The surface covered by this nanobody lay on an HTH arsR-type domain-containing protein from Poribacteria bacterium. It combined helix and loop residues from near the start of the chain with others from its far end, and offered both charged and nonpolar side chains. Every structure and binding effect described here was computed rather than measured.

The target sequence was: MVLFLILCREECCVCELEAITGWEQSRISHQLRLLRLSGLVESRREGKYVIYFVPERIKEDELFRAIYHRAELPSEIVDKIRFVKSLRMRESGETEASRGAMANG

The starting binder sequence was: QVQLVESGGGLVQAGGSLRLSCAASGFTISTDLVAWYRQAPGKEREWVAAILGKRGYIKYADSVKGRFTISRDNAKNTVYLQMNSLKPEDTAVYYCYVLGDSKYWGQGTQVTVSA

Predicted starting complex, target first:
Amino acid sequence: MVLFLILCREECCVCELEAITGWEQSRISHQLRLLRLSGLVESRREGKYVIYFVPERIKEDELFRAIYHRAELPSEIVDKIRFVKSLRMRESGETEASRGAMANG
Amino acid sequence: QVQLVESGGGLVQAGGSLRLSCAASGFTISTDLVAWYRQAPGKEREWVAAILGKRGYIKYADSVKGRFTISRDNAKNTVYLQMNSLKPEDTAVYYCYVLGDSKYWGQGTQVTVSA
């Protein structure tokens, strides 16, 4: 549920979801697989990254809207979403080819 | 008691180098989101470099990419910012920001780059 609510707010790659949740990559990958199999989440490739998102047809569904409006993310998670996305906003509009790969930690 | 302590700021000539440190006490930063921000007089605070979560995923702002290096020493509970090829426009107060279970700002360290 948490990953779904995050992706309703902002599309993310796995590394962003790891940073936001603090979860192990295997847990995130498992839950993303379940969300994709259920049709709630889709993915697309952008350069080296796979971007996960909730499609508009799901966001516009009446049953989904009822669920989405009732569920709240902890303020800590909302803060982490804003922080992580602000980093991408400063670097958006460039491809991986023009900027090189994500730096290793 | 929870603290973030920045150090390593100072006055340096253009082309020089400085290494900033952000040492955490009272909590562990190895799994947290850590960023360096800077604020020049009369300007908005802007992020410059970040190291994210347990995997240590790193991002840089375009203005510092190739010149600044962020790193983390988990044994010392400290994040560093190595600043090379400094320019006068890098002059600012540099802040360490940690976002984990709570959010913490350091008090800031002044970096002044003279022509």

Each mutant was made from, and compared with, the best design up to that point, called the parent sequence.

The first mutant, I58W, put a large aromatic side chain into CDR2. The starting binder had no reliable placement on the target, so I58 had no assignable partners. With this replacement, the complex was predicted to be less stable. The mutant could not be placed either, leaving the loss unexplained.

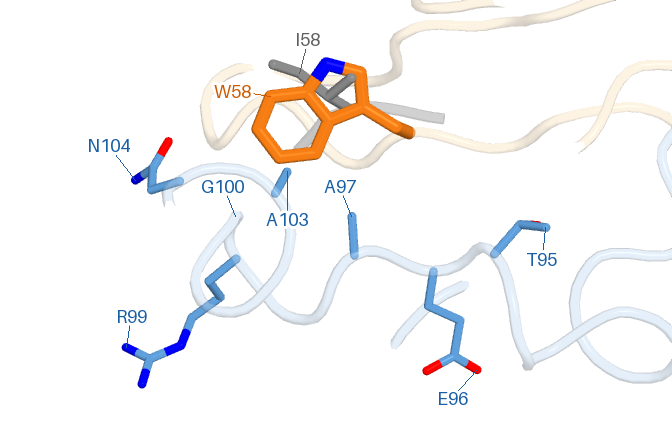
I58W near target T95, E96 and A97, with the old side chain gray, the new one orange and target residues blue. Dashes in these pictures mark polar contacts in a single prediction; only those that persist from model to model count as bonds in the text.

D101Y exchanged a CDR3 acid, whose contacts were likewise unknown, for tyrosine. The binder was now expected to bind the target less readily. Its position remained uncertain, so no particular interaction could be blamed.

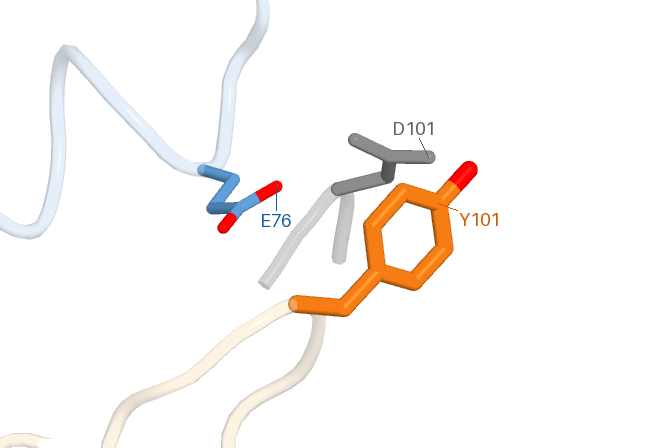
D101Y beside target E76.

L33V shortened a CDR1 leucine that also lacked defined partners. Predicted binding surpassed that of the parent sequence, and L33V was carried forward. The binder now took up a well-defined position, with V33 against target F83. A compact side chain branched near the backbone may have fitted that ring better than leucine, which branches farther out.

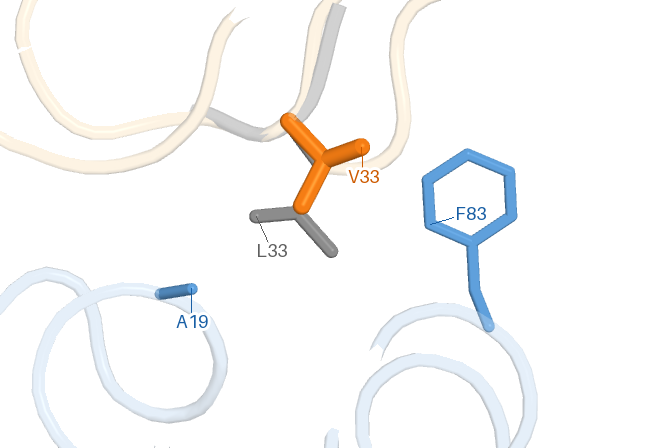
L33V with target A19 and F83, the old binder laid onto the new pose.

T31Q+K59N altered two loops. In CDR1, T31 had grazed target G22, while K59 in CDR2 had rested on target L87 and hydrogen-bonded to the target backbone at R88 and E91. Modelled binding was far worse than that of the parent sequence, with no dependable pose. Asparagine may have been too short to reach that backbone, but the two replacements' effects could not be separated.

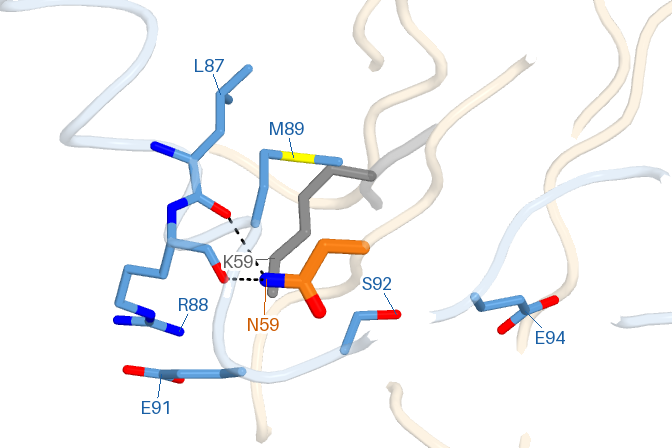
K59N with target L87, R88 and E91.

K54R kept the positive charge of a CDR2 lysine that had lain against target E24 and formed a salt bridge with it. The replacement left the predicted stability of the complex about unchanged and was not kept. R54 still touched E24 but traded the bridge for a hydrogen bond to the backbone of target G22. Among other shifts, binder L99 gained contact with target F83 while binder W47 lost it, so gains and losses plausibly cancelled.

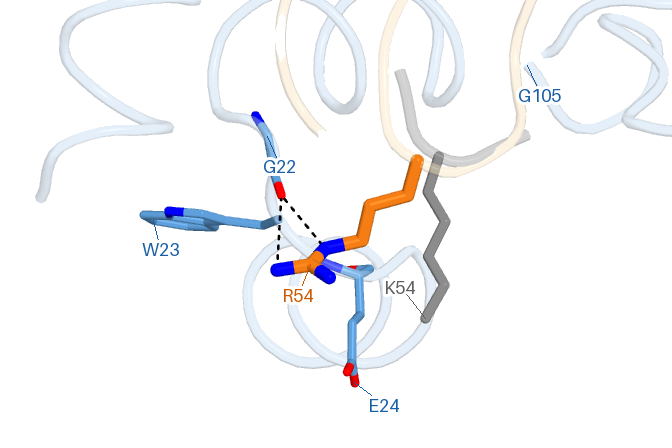
K54R alongside target G22, W23 and E24.

Y57I removed a CDR2 tyrosine that had nestled against target C15, E18 and M89 and hydrogen-bonded to E18. With isoleucine there, the computed complex was less stable, and its arrangement became uncertain. Isoleucine offers neither a flat ring nor a hydroxyl, both of which probably suited this partly nonpolar, partly acidic patch.

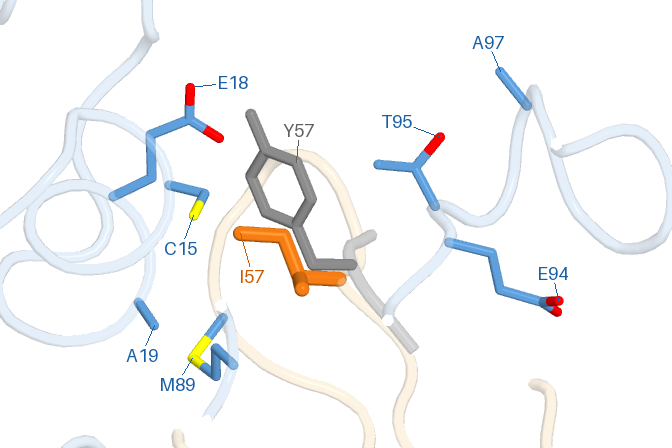
Y57I among target C15, E18 and M89.

G100T added a side chain to CDR3 where glycine had only brushed target E76 and K80. The binder was now predicted to bind far less readily and could not be placed reliably. Threonine's branching next to the backbone may have distorted the loop, although the contacts did not establish this.

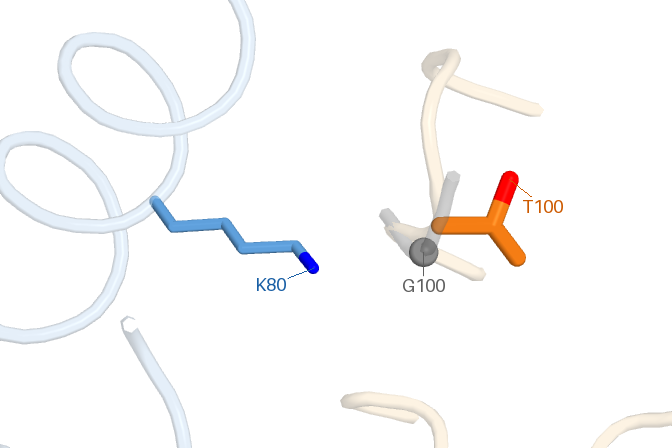
G100T next to target K80.

K59H replaced the binder lysine that had reached across target L87 to the backbone of R88 and E91. Its modelled binding trailed far behind that of the parent sequence, and no clear pose emerged. Histidine is shorter and mostly neutral, so, like asparagine, it probably could not supply lysine's combination of a long nonpolar stem and a charged, hydrogen-bonding tip.

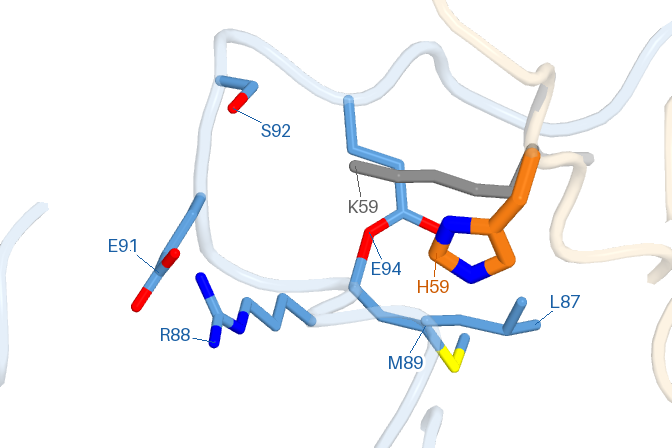
K59H laid onto the earlier design's pose, with target L87, R88 and E91.

R55Y changed a CDR2 arginine that had made a salt bridge with target E18 and a hydrogen bond with target Q25. Predicted binding was much worse than that of the parent sequence. The new contacts were unresolved, but losing the positive partner of E18 was a likely cause, since tyrosine cannot balance an acid's charge.

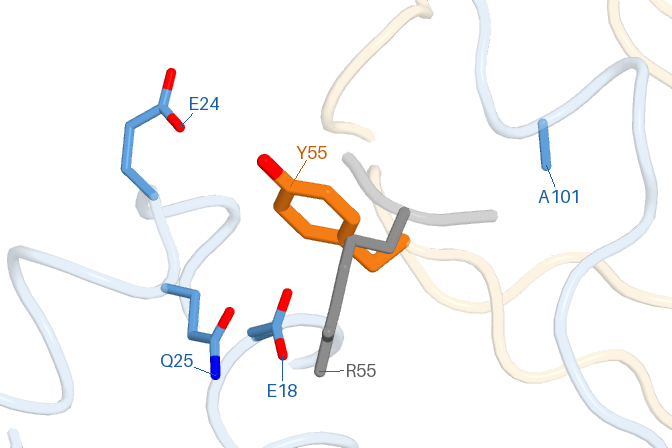
R55Y superposed on the earlier design's pose, near target E18, E24 and Q25.

Y57K+L99W replaced both the binder tyrosine lying on target C15, E18 and M89 and a CDR3 leucine lying on target D79 and K80. The pair strongly destabilized the modelled complex and left no trustworthy pose. Loss of the tyrosine ring, crowding by tryptophan, or both could have been responsible.

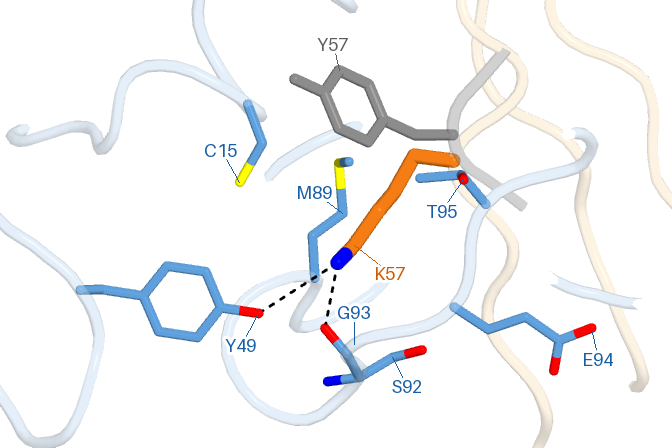
Y57K with target C15, M89, E94 and T95.

L52M substituted a flexible, unbranched side chain for a CDR2 leucine seated on target A19, F83 and L87. With methionine, the complex was predicted to be more stable, and L52M joined L33V in the parent sequence. M52 retained target A19 and L87 and reached M89 in place of F83. Binder L99 picked up target F83, while binder R55 lost its hydrogen bond to target Q25. Methionine's reach and flexibility may have let the nonpolar surfaces settle together more closely.

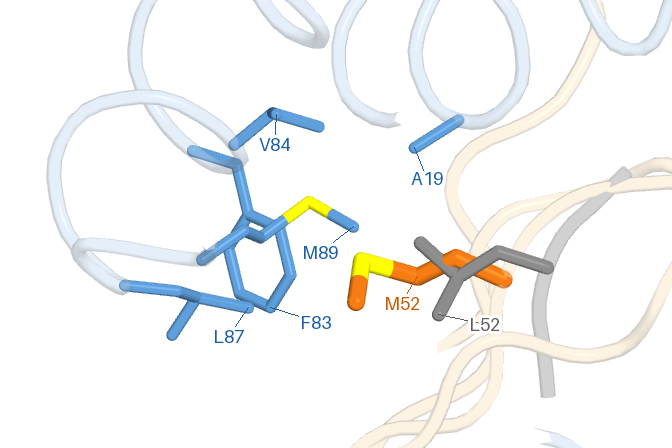
L52M among target A19, F83, L87 and M89.

Y57K was then made alone, at a tyrosine that by now touched target T95 as well as C15, E18 and M89. The binder was expected to bind much less readily, and it lost its defined position. A positive charge near target E18 apparently could not stand in for the ring and hydroxyl. This replacement could have sufficed for the earlier double mutant's loss, leaving the effect of L99W unknown.

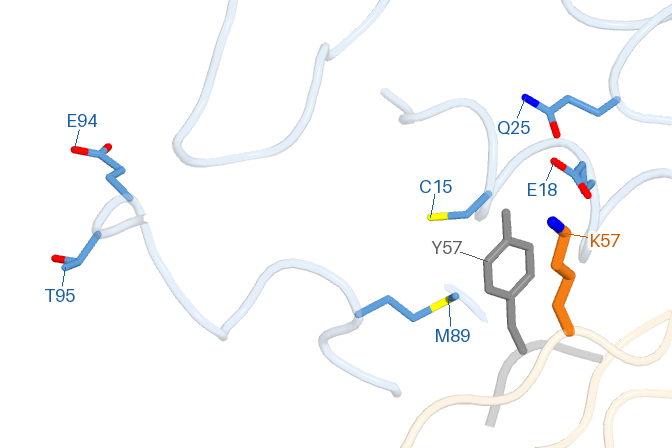
Y57K near target C15, E18, M89 and T95.

D32Y enlarged and neutralized a CDR1 aspartate that had made only glancing contact with target K80. Computed binding fell far short of that of the parent sequence, with no reliable placement. So light a contact did not explain the loss, though the acid may have attracted K80 from a distance or helped shape its own loop.

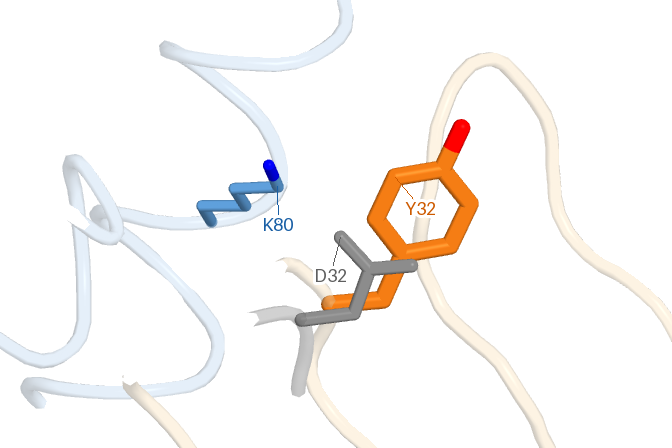
D32Y beside target K80.

G53D+L99I changed a CDR2 glycine that had skimmed target E18 and A19, together with the leucine covering target D79, K80 and F83. Predicted binding was far poorer than that of the parent sequence, and the interface could not be defined. Aspartate might have been repelled by E18, or isoleucine might have fitted the helix badly, but neither was tested alone.

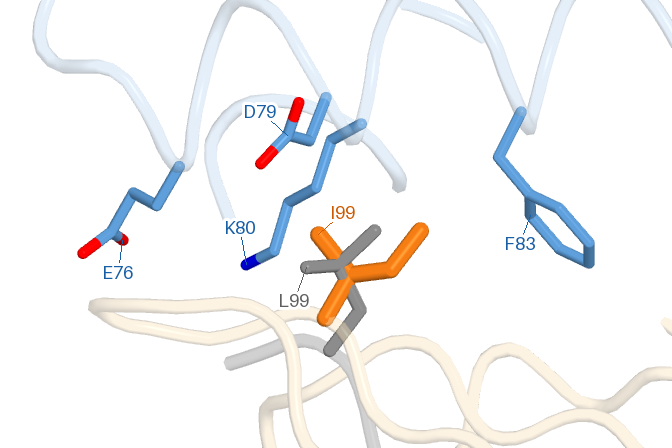
L99I with target D79, K80 and F83.

G100N introduced a small polar side chain at the binder glycine bordering target E76 and K80. It destabilized the predicted complex, although the pose stayed well defined. N100 made only the same marginal contacts, while framework W47 lost its contact with target F83. This hinted at a shift in how the binder sat on the helix.

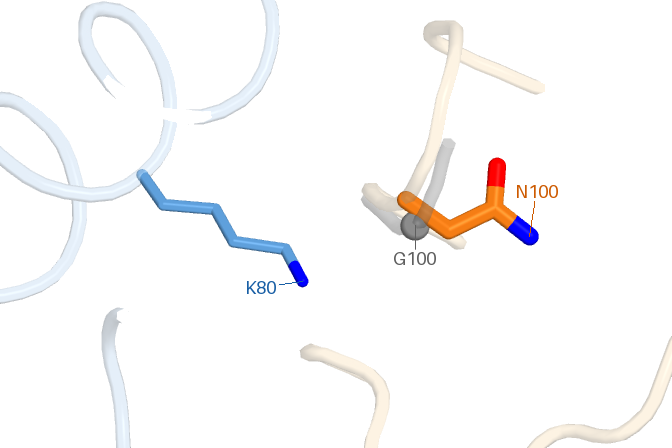
G100N near target K80.

G56L put leucine in place of a CDR2 glycine that had scarcely reached target E96. Once the binder acquired it, the modelled complex was far less stable and had no settled geometry. Lying between binder R55 and Y57, glycine may have allowed a backbone turn that presented both to target E18.

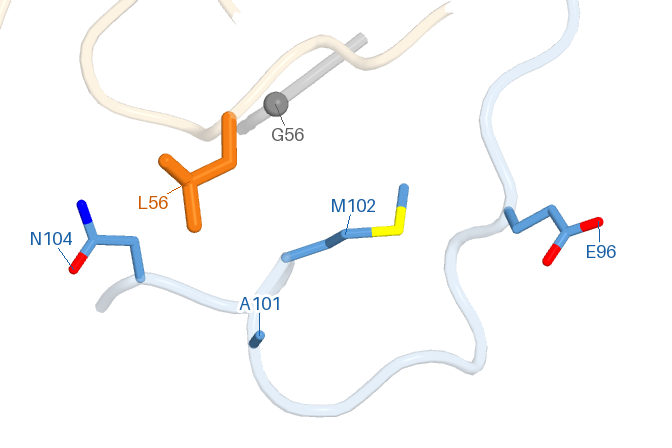
G56L with target E96, A101, M102 and N104.

G53K+Y57N replaced the glycine at the edge of target E18 and A19 and the tyrosine spanning target C15, E18, M89 and T95. The binder was predicted to engage the target far less readily, and its contacts could not be assigned. The result agreed with the other losses of Y57, so it said little about lysine at position 53.

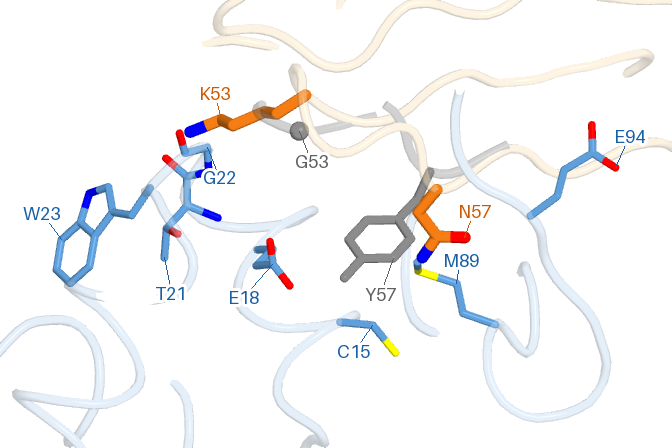
G53K+Y57N laid onto the earlier design's pose, with target C15, E18, G22 and M89.

G100F placed an aromatic ring where binder glycine had lightly touched target E76 and K80. Modelled binding resembled that of the parent sequence, which was retained. F100 hardly engaged those residues either, though binder D32 gained a salt bridge with target K80. Bulk alone therefore seemed unlikely to explain the results with threonine and asparagine.

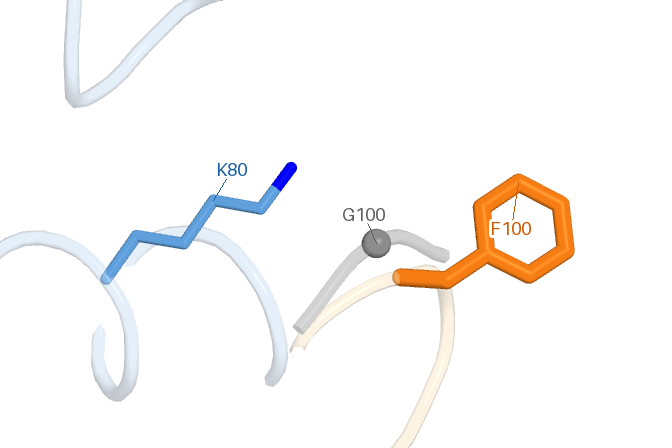
G100F alongside target K80.

V33I+K54R lengthened the valine resting on target F83 and exchanged the lysine salt-bridged to target E24. Predicted binding was far better than that of the parent sequence, and both replacements were kept. I33 reached target K80 as well as F83, while R54 lay against target E24 without a salt bridge. Isoleucine keeps valine's branching and adds a carbon, which may have filled space against the helix. K54R alone had made little difference, pointing toward V33I, but that comparison preceded L52M, and a joint effect remained possible.

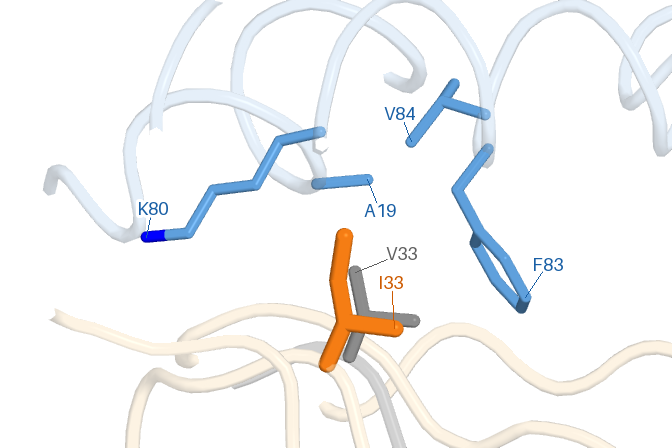
V33I among target A19, K80, F83 and V84.

The best design overall was L33I+L52M+K54R relative to the start, with a confidently modelled interface and far better predicted binding.

Its sequence was: QVQLVESGGGLVQAGGSLRLSCAASGFTISTDIVAWYRQAPGKEREWVAAIMGRRGYIKYADSVKGRFTISRDNAKNTVYLQMNSLKPEDTAVYYCYVLGDSKYWGQGTQVTVSA

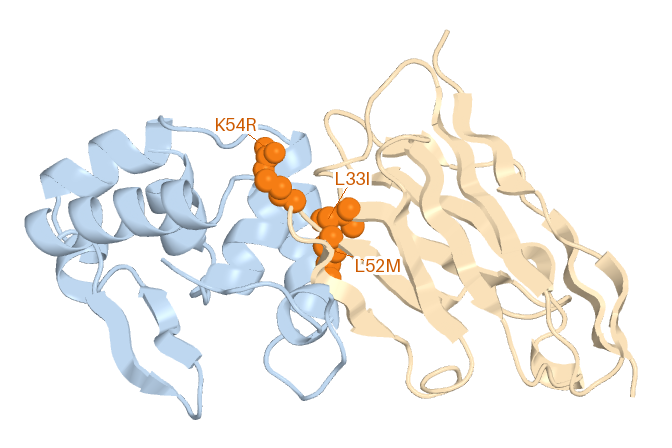
The whole final complex, with the target pale blue, the binder pale orange and the side chains of L33I+L52M+K54R as orange spheres.

The predictions favored a close nonpolar fit around target F83 and L87. In the final model, binder I33, A35, W47, A50, M52 and L99 surrounded F83, while W47, M52 and K59 covered L87. Position 33 did best with a side chain branched near the backbone, and position 52 with flexible methionine. Target E18 formed a second focus, favoring positively charged arginine at binder position 55 and tyrosine's ring and hydroxyl at 57. Position 59 favored long lysine, although its backbone hydrogen bonds were absent from the final model, where it lay along target L87 and M89. Position 54 accepted either lysine or arginine beside target E24, and binder K103, never varied, formed a salt bridge with target D79.

The predictions argued against replacing binder R55, Y57 or K59, and against leucine at 56, tyrosine at 32, and threonine or asparagine at 100. Binder G53 changed only in double mutants, so its importance remained uncertain. Binder D101 ended close to the like-charged target E76, but its one replacement, tyrosine in the starting sequence, fared worse. Overall, the models favored modest changes of shape in the nonpolar center, with the charged partners and loop glycines around it preserved.